User: A phenylalanine sits on a helix of the target, a SnoaL-like domain-containing protein from Streptomycetaceae, in the site facing a 67-residue minibinder.

Target: MTAPVTETAGPEFTEQLRNLVDRTEISELVDRYTILLDTQDESDVDPDWPRRIFTEDCRLTYPIGGHTGWAGLAEFHREAKQKFTATHHLSGNHAIVLDGDRADVRFHMVATHVHRPETRRAARTDPGPLFSIGGHYAGEAVRTDDGWRFSNWSFQVVWTAGVGPAELP

Starting binder: MSEVLRQHKKFLAFTQEEYAKIAQERKNTKSKGRKESYQRLLNLFAMLIAGAKINVAQAEREDARRQ

Backbone model:
């Protein structure tokens, strides 16, 4: 016999439901970013789409270099994608530790890139059609007046497959 | 009234009160993003209210059967 639903009624019950909504919204934020990485150059996408993902003072850290804030952020993402004919990003394993208006967020990412024909023809040795990266993101999301946004993250490369543009002459 | 019916009525009242509080918070918020977040929570409470009404009706029928 399970306890009646009324035994769980109270402030804790509403807070648990609020936490479920928050976790859902943060996971959706990761998924929206992941989809936009591949679709950002479509004509119906707002060219300033990163402002809906990141805080104005966001800090993004990579193994070499990084990016801070909204200035140049859309161009940063556009320039990375323009090196390829197409990209396909897939995120998963969203781990969210919620604390009120802040959350620690971790997720895995697999990014597959389709080389441009021009890139393949210009290389000394044909790199083949694909370049893939698997890695981890870890960062923080914060609740803003307009919803959840990432305030910072770092990315760690775990593996690559194929030859990337930086390795091509 | 039975203890089962009393408990279901208590839960119905609780969920209706919480819905009203959250609805007022949503009305007082000007941000579109925060309004959408409150609306998701309201939708959950709307579903709980609907279920609680069914449970009250079933408990009322059961109490009537025992008379």
């Amino acid at each position: 016999m399970t306890a009646p639903v009324t035994e769980t009624a109270g402030p804790e019950f509403t807070e648990q439901l609020r936490n479920l909504v928050d976790r859902t919204e943060i996971s959706e934020l990761v998924d929206r970013y992941t989809i936009l990485l591949d679709t950002q150059d479509e004509s119906d996408v707002d060219p300033d789409w990163p402002r809906r993902i990141f805080t104005e003072d966001c800090r993004l850290t990579y193994p070499i270099g990084g990016h801070t804030g909204w200035a140049g952020l859309a161009e940063f993402h556009r320039e990375a994608k323009q090196k390829f004919t197409a990209t396909h990003h897939l995120s998963g394993n969203h781990a969210i530790v919620l604390d009120g208006d802040r959350a620690d967020v971790r997720f895995h990412m697999v990014a597959t890139h389709v080389h441009r024909p021009e890139t393949r023809r210009a290389a000394r040795t044909d790199p083949g059609p694909l370049f893939s990266i698997g890695g981890h993101y870890a960062g923080e999301a914060v609740r803003t007046d307009d919803g959840w946004r990432f305030s910072n993250w770092s990315f760690q490369v775990v593996w690559t497959a194929g030859v990337g543009p930086a390795e091509l002459p | 009234m039975s203890e089962v019916l009393r408990q279901h009525k208590k839960f119905l009242a609780f969920t209706q009160e919480e819905y009203a509080k959250i609805a007022q918070e949503r009305k007082n918020t000007k941000s579109k993003g925060r309004k959408e977040s409150y609306q998701r929570l309201l939708n959950l409470f709307a579903m709980l209210i609907a279920g609680a009404k069914i449970n009250v009706a079933q408990a009322e029928r059961e109490d009537a059967r025992r008379q």

How do they meet?

Advisor: That residue, target Phe13, lies against binder Phe11, Phe14 and Leu48. Two binder helices cover this hydrophobic patch and reach toward charged residues beyond it. All structures and binding effects here are inferred by computation, not measured.

User: Statement: p.Arg34Asp/p.Ser37Arg would impair recognition of the target. True?

Advisor: True, predicted recognition weakens. On the binder's second helix, Asp34 only grazes target Arg143 and Asp145, where arginine packs. Arg37 trades a hydrogen bond to target Glu25 for a salt bridge to Asp22, but lies near Arg18 and Arg143, which may repel it. The starting design remains the baseline.

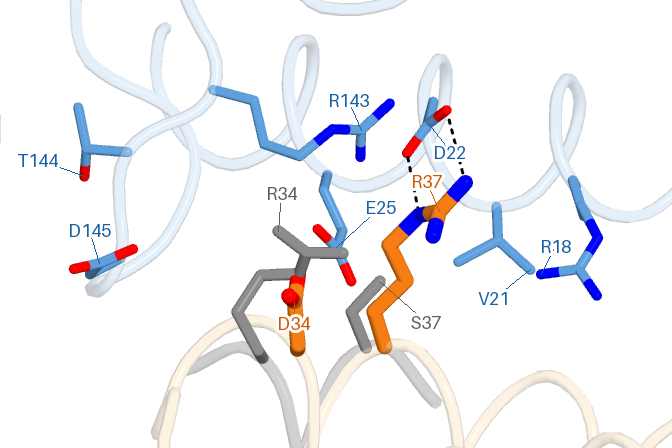
The p.Arg34Asp/p.Ser37Arg changes near target Arg18, Asp22 and Arg143, with old side chains gray, new ones orange and target residues blue. Only one of the repeated predictions is pictured each time, with dashes for its possible hydrogen bonds; the text goes by what most predictions agree on, which may be fewer bonds.

User: Does p.Phe11Gln/p.Arg40Trp help or hurt?

Advisor: It hurts badly in the prediction, leaving no reliable binding position. In the baseline, first-helix Phe11 covers target Val5, Thr6, Ala9 and Phe13, while second-helix Arg40 forms salt bridges with target Glu25 and Glu28. Losing either the aromatic ring or the charge could be responsible.

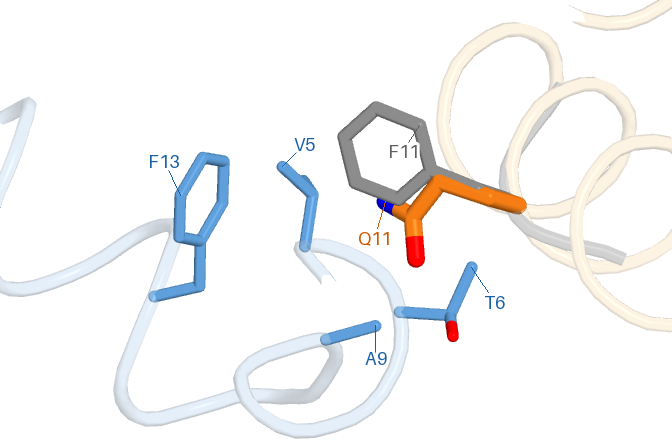
The p.Phe11Gln change, overlaid on the baseline pose, beside target Val5, Thr6, Ala9 and Phe13.

User: Is p.Glu18Ala/p.Ser31Arg a good idea or a bad idea for binding?

Advisor: A bad idea; predicted binding drops sharply, with no dependable placement. Alanine cannot keep first-helix Glu18's hydrogen bond to target Thr14. Arginine may be too bulky for the binder's loop, where Ser31 bonds to the backbone of target Asp145.

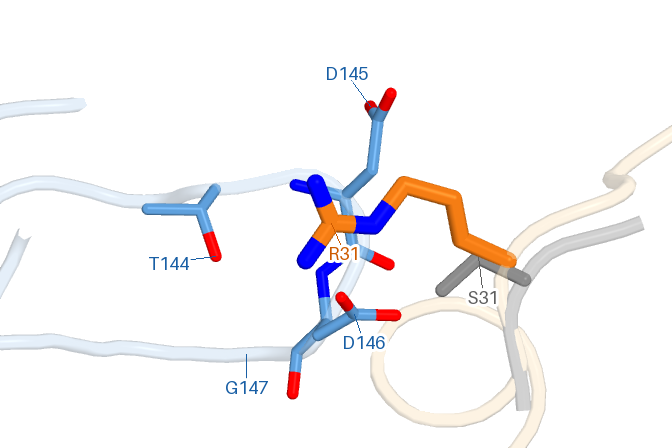
The p.Ser31Arg change, overlaid on the baseline pose, near target Asp145 and Asp146.

User: Would you expect p.Arg40Tyr/p.Leu41Ile to help this binder engage the target?

Advisor: No, it should greatly hinder engagement, and no convincing complex emerges. Tyrosine cannot replace Arg40's salt bridges. Isoleucine branches closer to the backbone than Leu41 and may fit less well against target Leu17 and Arg18.

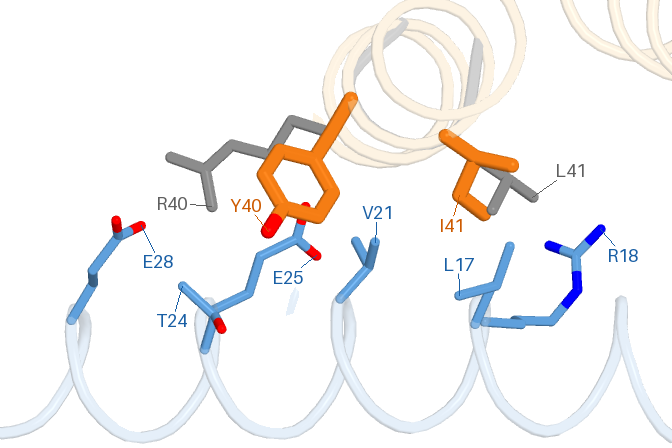
The p.Arg40Tyr/p.Leu41Ile changes, overlaid on the baseline pose, facing target Leu17, Arg18, Glu25 and Glu28.

User: If p.Glu25Ser/p.Leu44Ala were made, would binding suffer?

Advisor: Yes, predicted binding suffers severely, and the binder's placement becomes uncertain. Serine gives up the salt bridge from binder Glu25, on the first helix, to target Arg18. Second-helix Leu44 only brushes target Leu17 and Val21, but might also support the binder's fold.

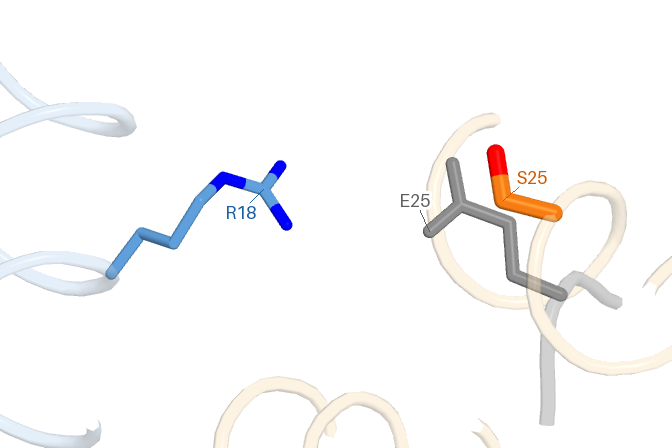
The p.Glu25Ser change near target Arg18.

User: Statement: p.Ser31Ala/p.Lys32Pro would impair recognition. True?

Advisor: Not true; predicted recognition improves. Ala31 loses serine's hydrogen bond but still rests on target Asp145, and binder Gly33 gains a backbone-to-backbone bond with that residue. Pro32 grazes target Asp145 and Asp146, where lysine has no steady contact. Proline may stiffen the start of the second helix, though neither change is tested alone. This becomes the baseline.

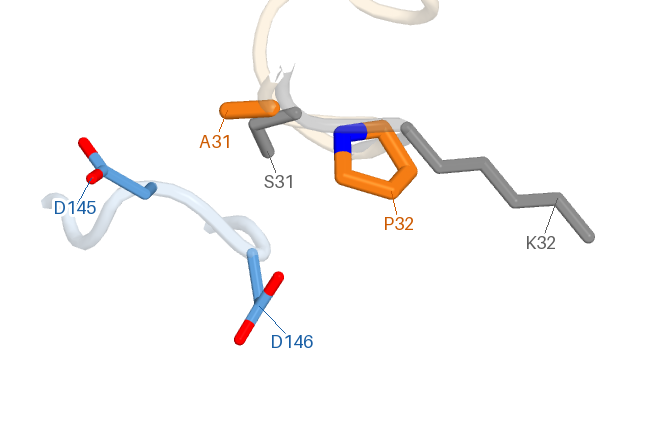
The p.Ser31Ala/p.Lys32Pro changes beside target Asp145 and Asp146.

User: Does p.Ser37Arg alone help or hurt?

Advisor: It hurts modelled binding. The bond to target Glu25 goes, as does binder Glu25's salt bridge to target Arg18. Arg37 reaches target Asp22, but sitting near Arg18 and Arg143 probably costs more than that gains.

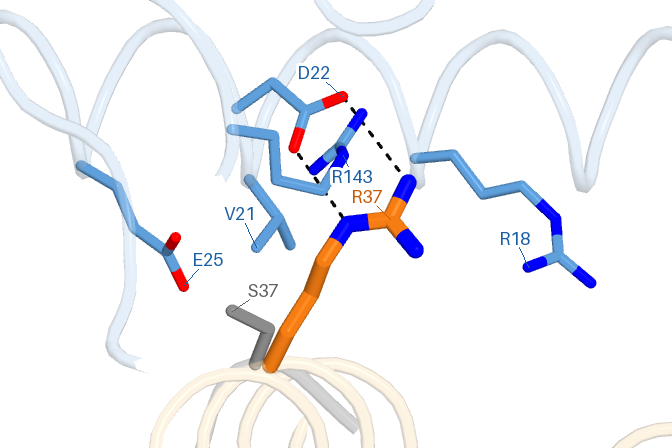
The p.Ser37Arg change among target Arg18, Asp22, Glu25 and Arg143.

User: And p.Phe14Tyr, good idea or bad?

Advisor: Bad; predicted affinity falls. This first-helix ring keeps its packing on target Ala9 and Gly10 and adds hydrogen bonds to Thr14 and the Gly10 backbone, but loses Phe13. Ring-to-ring packing seems worth more here than the new polar bonds.

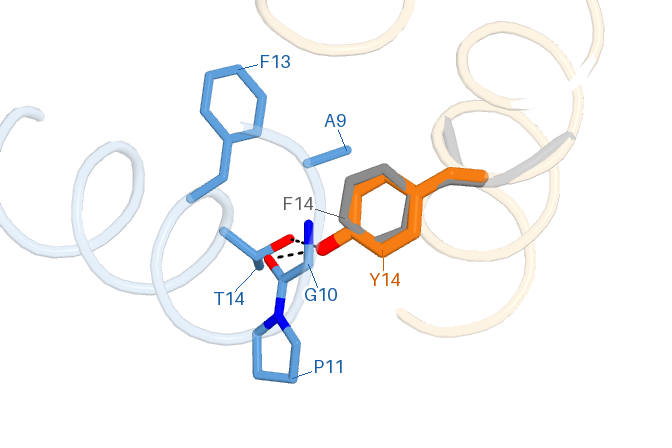
The p.Phe14Tyr change beside target Ala9, Gly10, Phe13 and Thr14.

User: Would you expect p.Leu44Tyr/p.Phe45Tyr to help engagement?

Advisor: No, it should hinder it greatly. Position 44 shifts from target Leu17 to Leu20 and Val21. Its neighbor Tyr45 keeps Leu17, adds Phe13, and hydrogen-bonds to Thr14 instead of packing on it. These contacts don't explain so large a drop, though hydroxyls may be costly to bury in a hydrophobic patch.

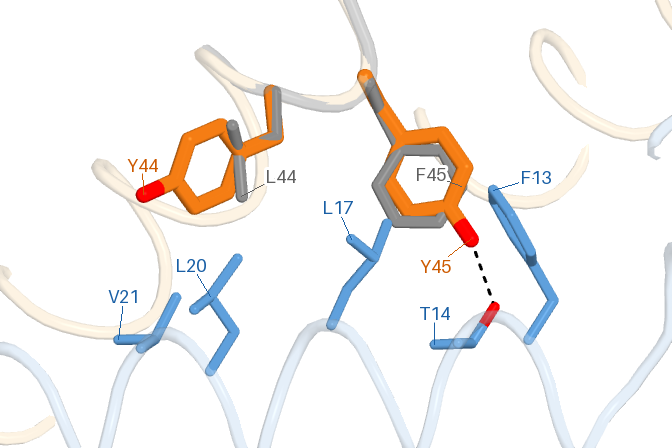
The p.Leu44Tyr/p.Phe45Tyr changes against target Phe13, Thr14, Leu17, Leu20 and Val21.

User: If p.Phe11Trp/p.Ser37Asp were made, would binding suffer?

Advisor: Yes, heavily by prediction, with no trustworthy arrangement of the complex. Tryptophan may not fit where Phe11 meets target Val5, Thr6 and Ala9. Aspartate puts a negative charge where Ser37 bonds to target Glu25, inviting repulsion.

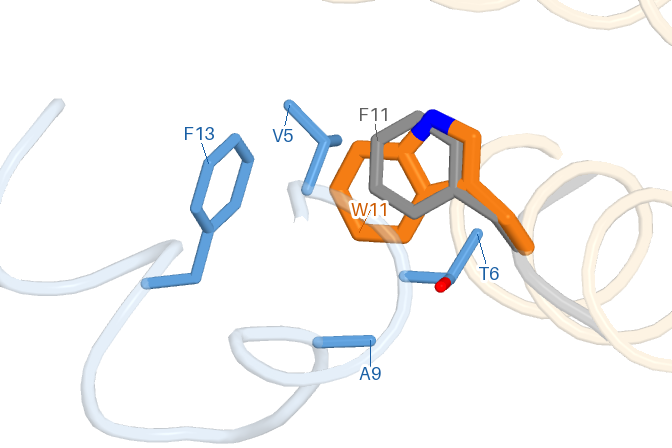
The p.Phe11Trp change, overlaid on the baseline pose, near target Val5, Thr6 and Ala9.

User: Statement: p.Leu44Asp/p.Phe45Ser would impair recognition. True?

Advisor: True, predicted recognition is greatly impaired, and the binder finds no clear position. Both original side chains cover target Leu17, and Phe45 also covers Thr14. Smaller, polar replacements probably strip away that hydrophobic packing.

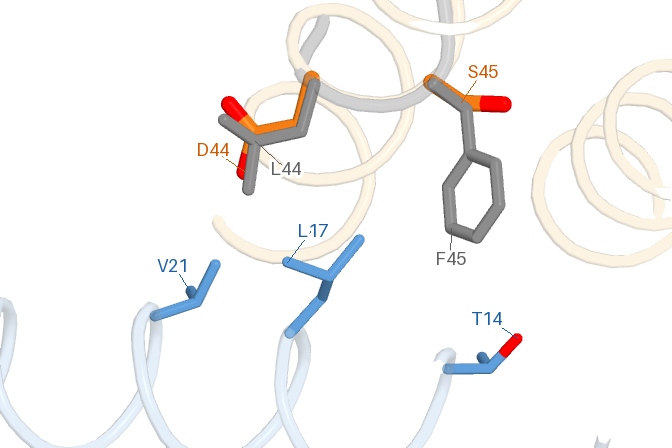
The p.Leu44Asp/p.Phe45Ser changes, overlaid on the baseline pose, facing target Thr14, Leu17 and Val21.

User: Does p.Arg34Glu help or hurt?

Advisor: It hurts predicted binding. Arg34 lies near target Arg143, so reversing its charge looks attractive, yet Glu34 forms no salt bridge and only skims target Asp145. The contacts leave the loss unexplained, though the nearby acidic loop may disfavor another negative charge.

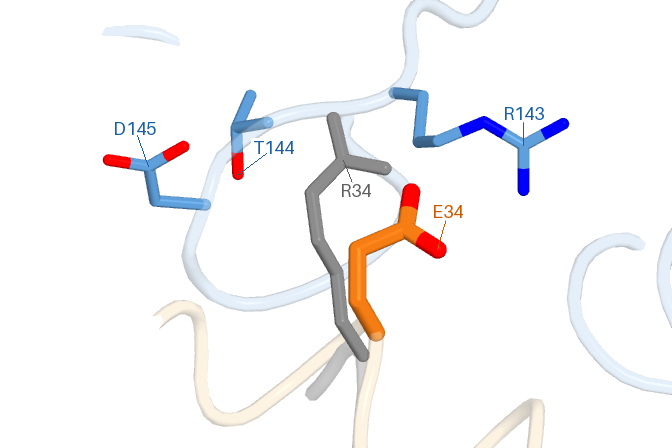
The p.Arg34Glu change near target Arg143 and Asp145.

User: Is p.Phe11Leu/p.Arg40Ala a good idea or a bad one?

Advisor: A bad one; computed binding falls steeply, without a credible complex. Leucine offers target Val5, Thr6 and Ala9 less surface than the ring. Alanine gives up Arg40's salt bridges and its packing on target Val21. Either loss could dominate.

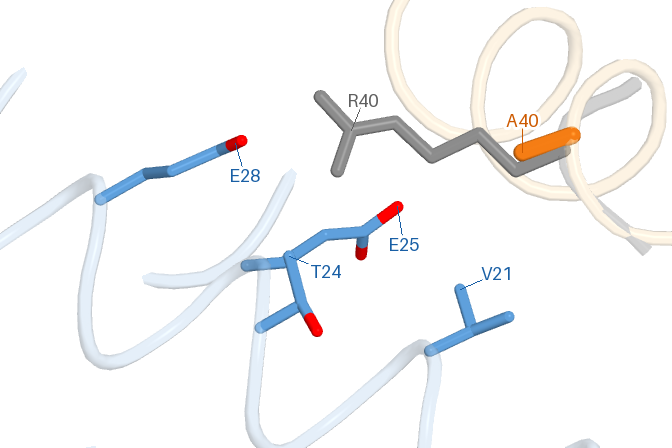
The p.Arg40Ala change, overlaid on the baseline pose, opposite target Val21, Glu25 and Glu28.

User: Would you expect p.Glu36Arg to help engagement?

Advisor: Yes, it should help. Glu36, early in the second helix, has no lasting target contact, whereas Arg36 hydrogen-bonds to the backbone of target Asp146. A long, positive side chain plausibly suits this acidic loop. The variant is the new baseline.

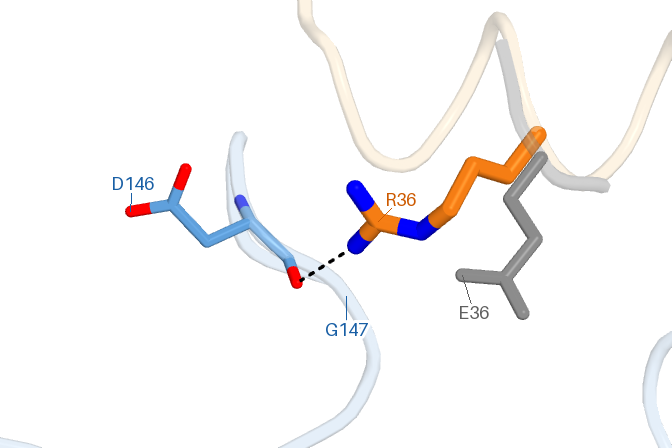
The p.Glu36Arg change beside target Asp146 and Gly147.

User: If p.Ala23Val/p.Ser37Arg were made, would binding suffer?

Advisor: Yes, predicted binding suffers. First-helix position 23 makes no steady target contact with either side chain. Arg37 again swaps target Glu25 for Asp22 and approaches Arg18 and Arg143, while binder Arg34 stops packing on Arg143. Arg37 is the likely cause, given its result alone.

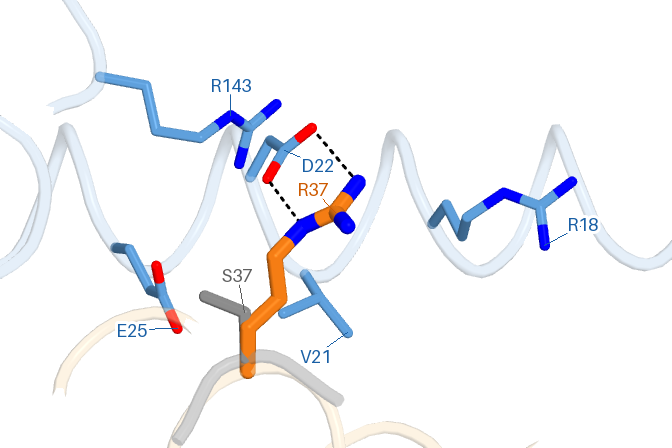
The p.Ser37Arg change near target Arg18, Asp22, Glu25 and Arg143.

User: Statement: p.Tyr38Leu/p.Asn55Asp would impair recognition. True?

Advisor: Not true; modelled recognition improves. Both positions are on the second helix. Leu38 only brushes target Arg18, as tyrosine does, and position 55 has no steady target contact before or after. The contacts don't account for the gain, and neither change can take sole credit. Both join the baseline.

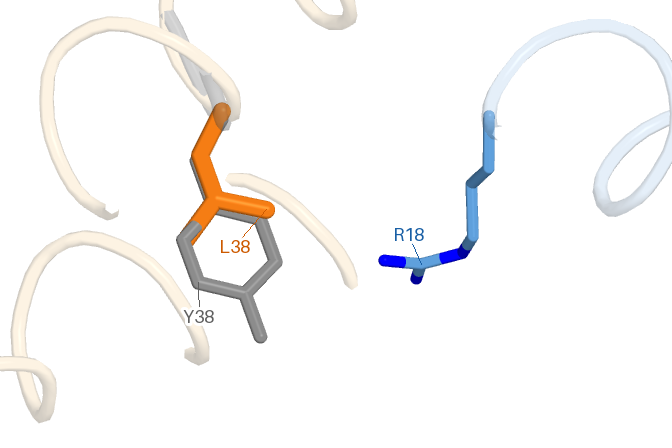
The p.Tyr38Leu change near target Arg18.

User: Does p.Glu18Asp/p.Ser37Thr help or hurt?

Advisor: It hurts, according to the prediction. Asp18 keeps the hydrogen bond to target Thr14, and Thr37 keeps the one to target Glu25 while adding packing there. Binder Arg34, however, loses its packing on target Arg143. The shorter acid or the extra methyl group may subtly shift the fit.

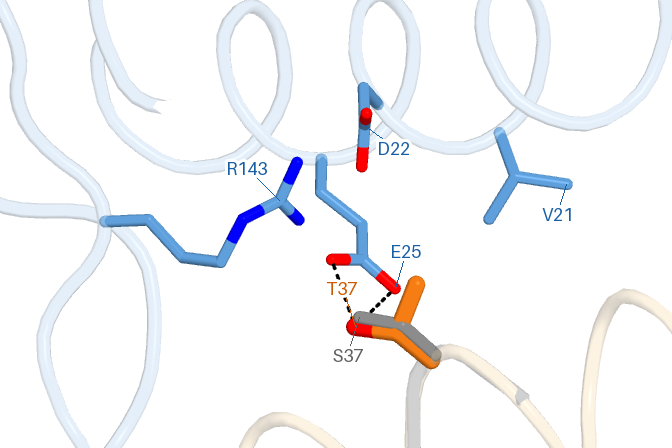
The p.Ser37Thr change near target Val21, Glu25 and Arg143.

User: Which design comes out best overall?

Advisor: The one carrying p.Ser31Ala/p.Lys32Pro/p.Glu36Arg/p.Tyr38Leu/p.Asn55Asp. It is predicted to bind far better than the start, with a confidently modelled interface.

Final binder: MSEVLRQHKKFLAFTQEEYAKIAQERKNTKAPGRKRSLQRLLNLFAMLIAGAKIDVAQAEREDARRQ

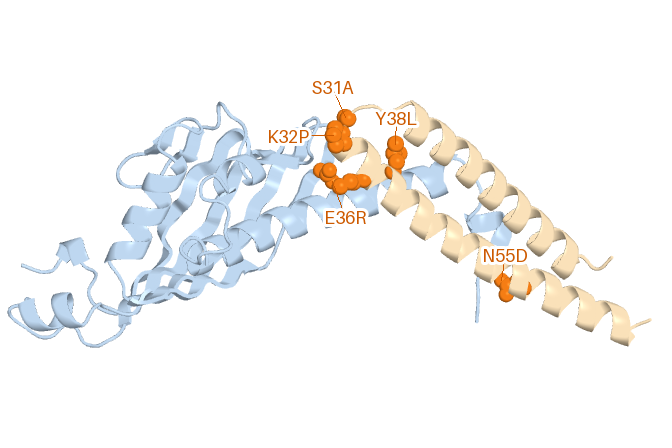
The whole final complex, with the target pale blue, the binder pale orange and side chains that differ from the start as orange spheres.

User: What does this target want from a binder?

Advisor: The predictions favor hydrophobic cover from target Val5 through Phe13 to Leu17, supplied by binder Phe11, Phe14, Leu41, Phe45 and Leu48, with Leu44 alongside. Around that patch they favor complementary polar groups: binder Glu18 for target Thr14, binder Glu25 for target Arg18, a small Ser37 for target Glu25, and Arg40 for target Glu25 and Glu28. At the target's acidic loop, they favor binder Ala31 with Pro32, Gly33 bonding to the backbone of target Asp145, and Arg36 reaching that of Asp146. Binder Leu38 and Asp55 are favored as a pair, for unclear reasons.

Single changes argue against tyrosine at binder position 14, glutamate at 34 and arginine at 37. Replacing binder Phe11, Arg40, Leu44 or Phe45 also looks risky, although that evidence comes only from paired changes.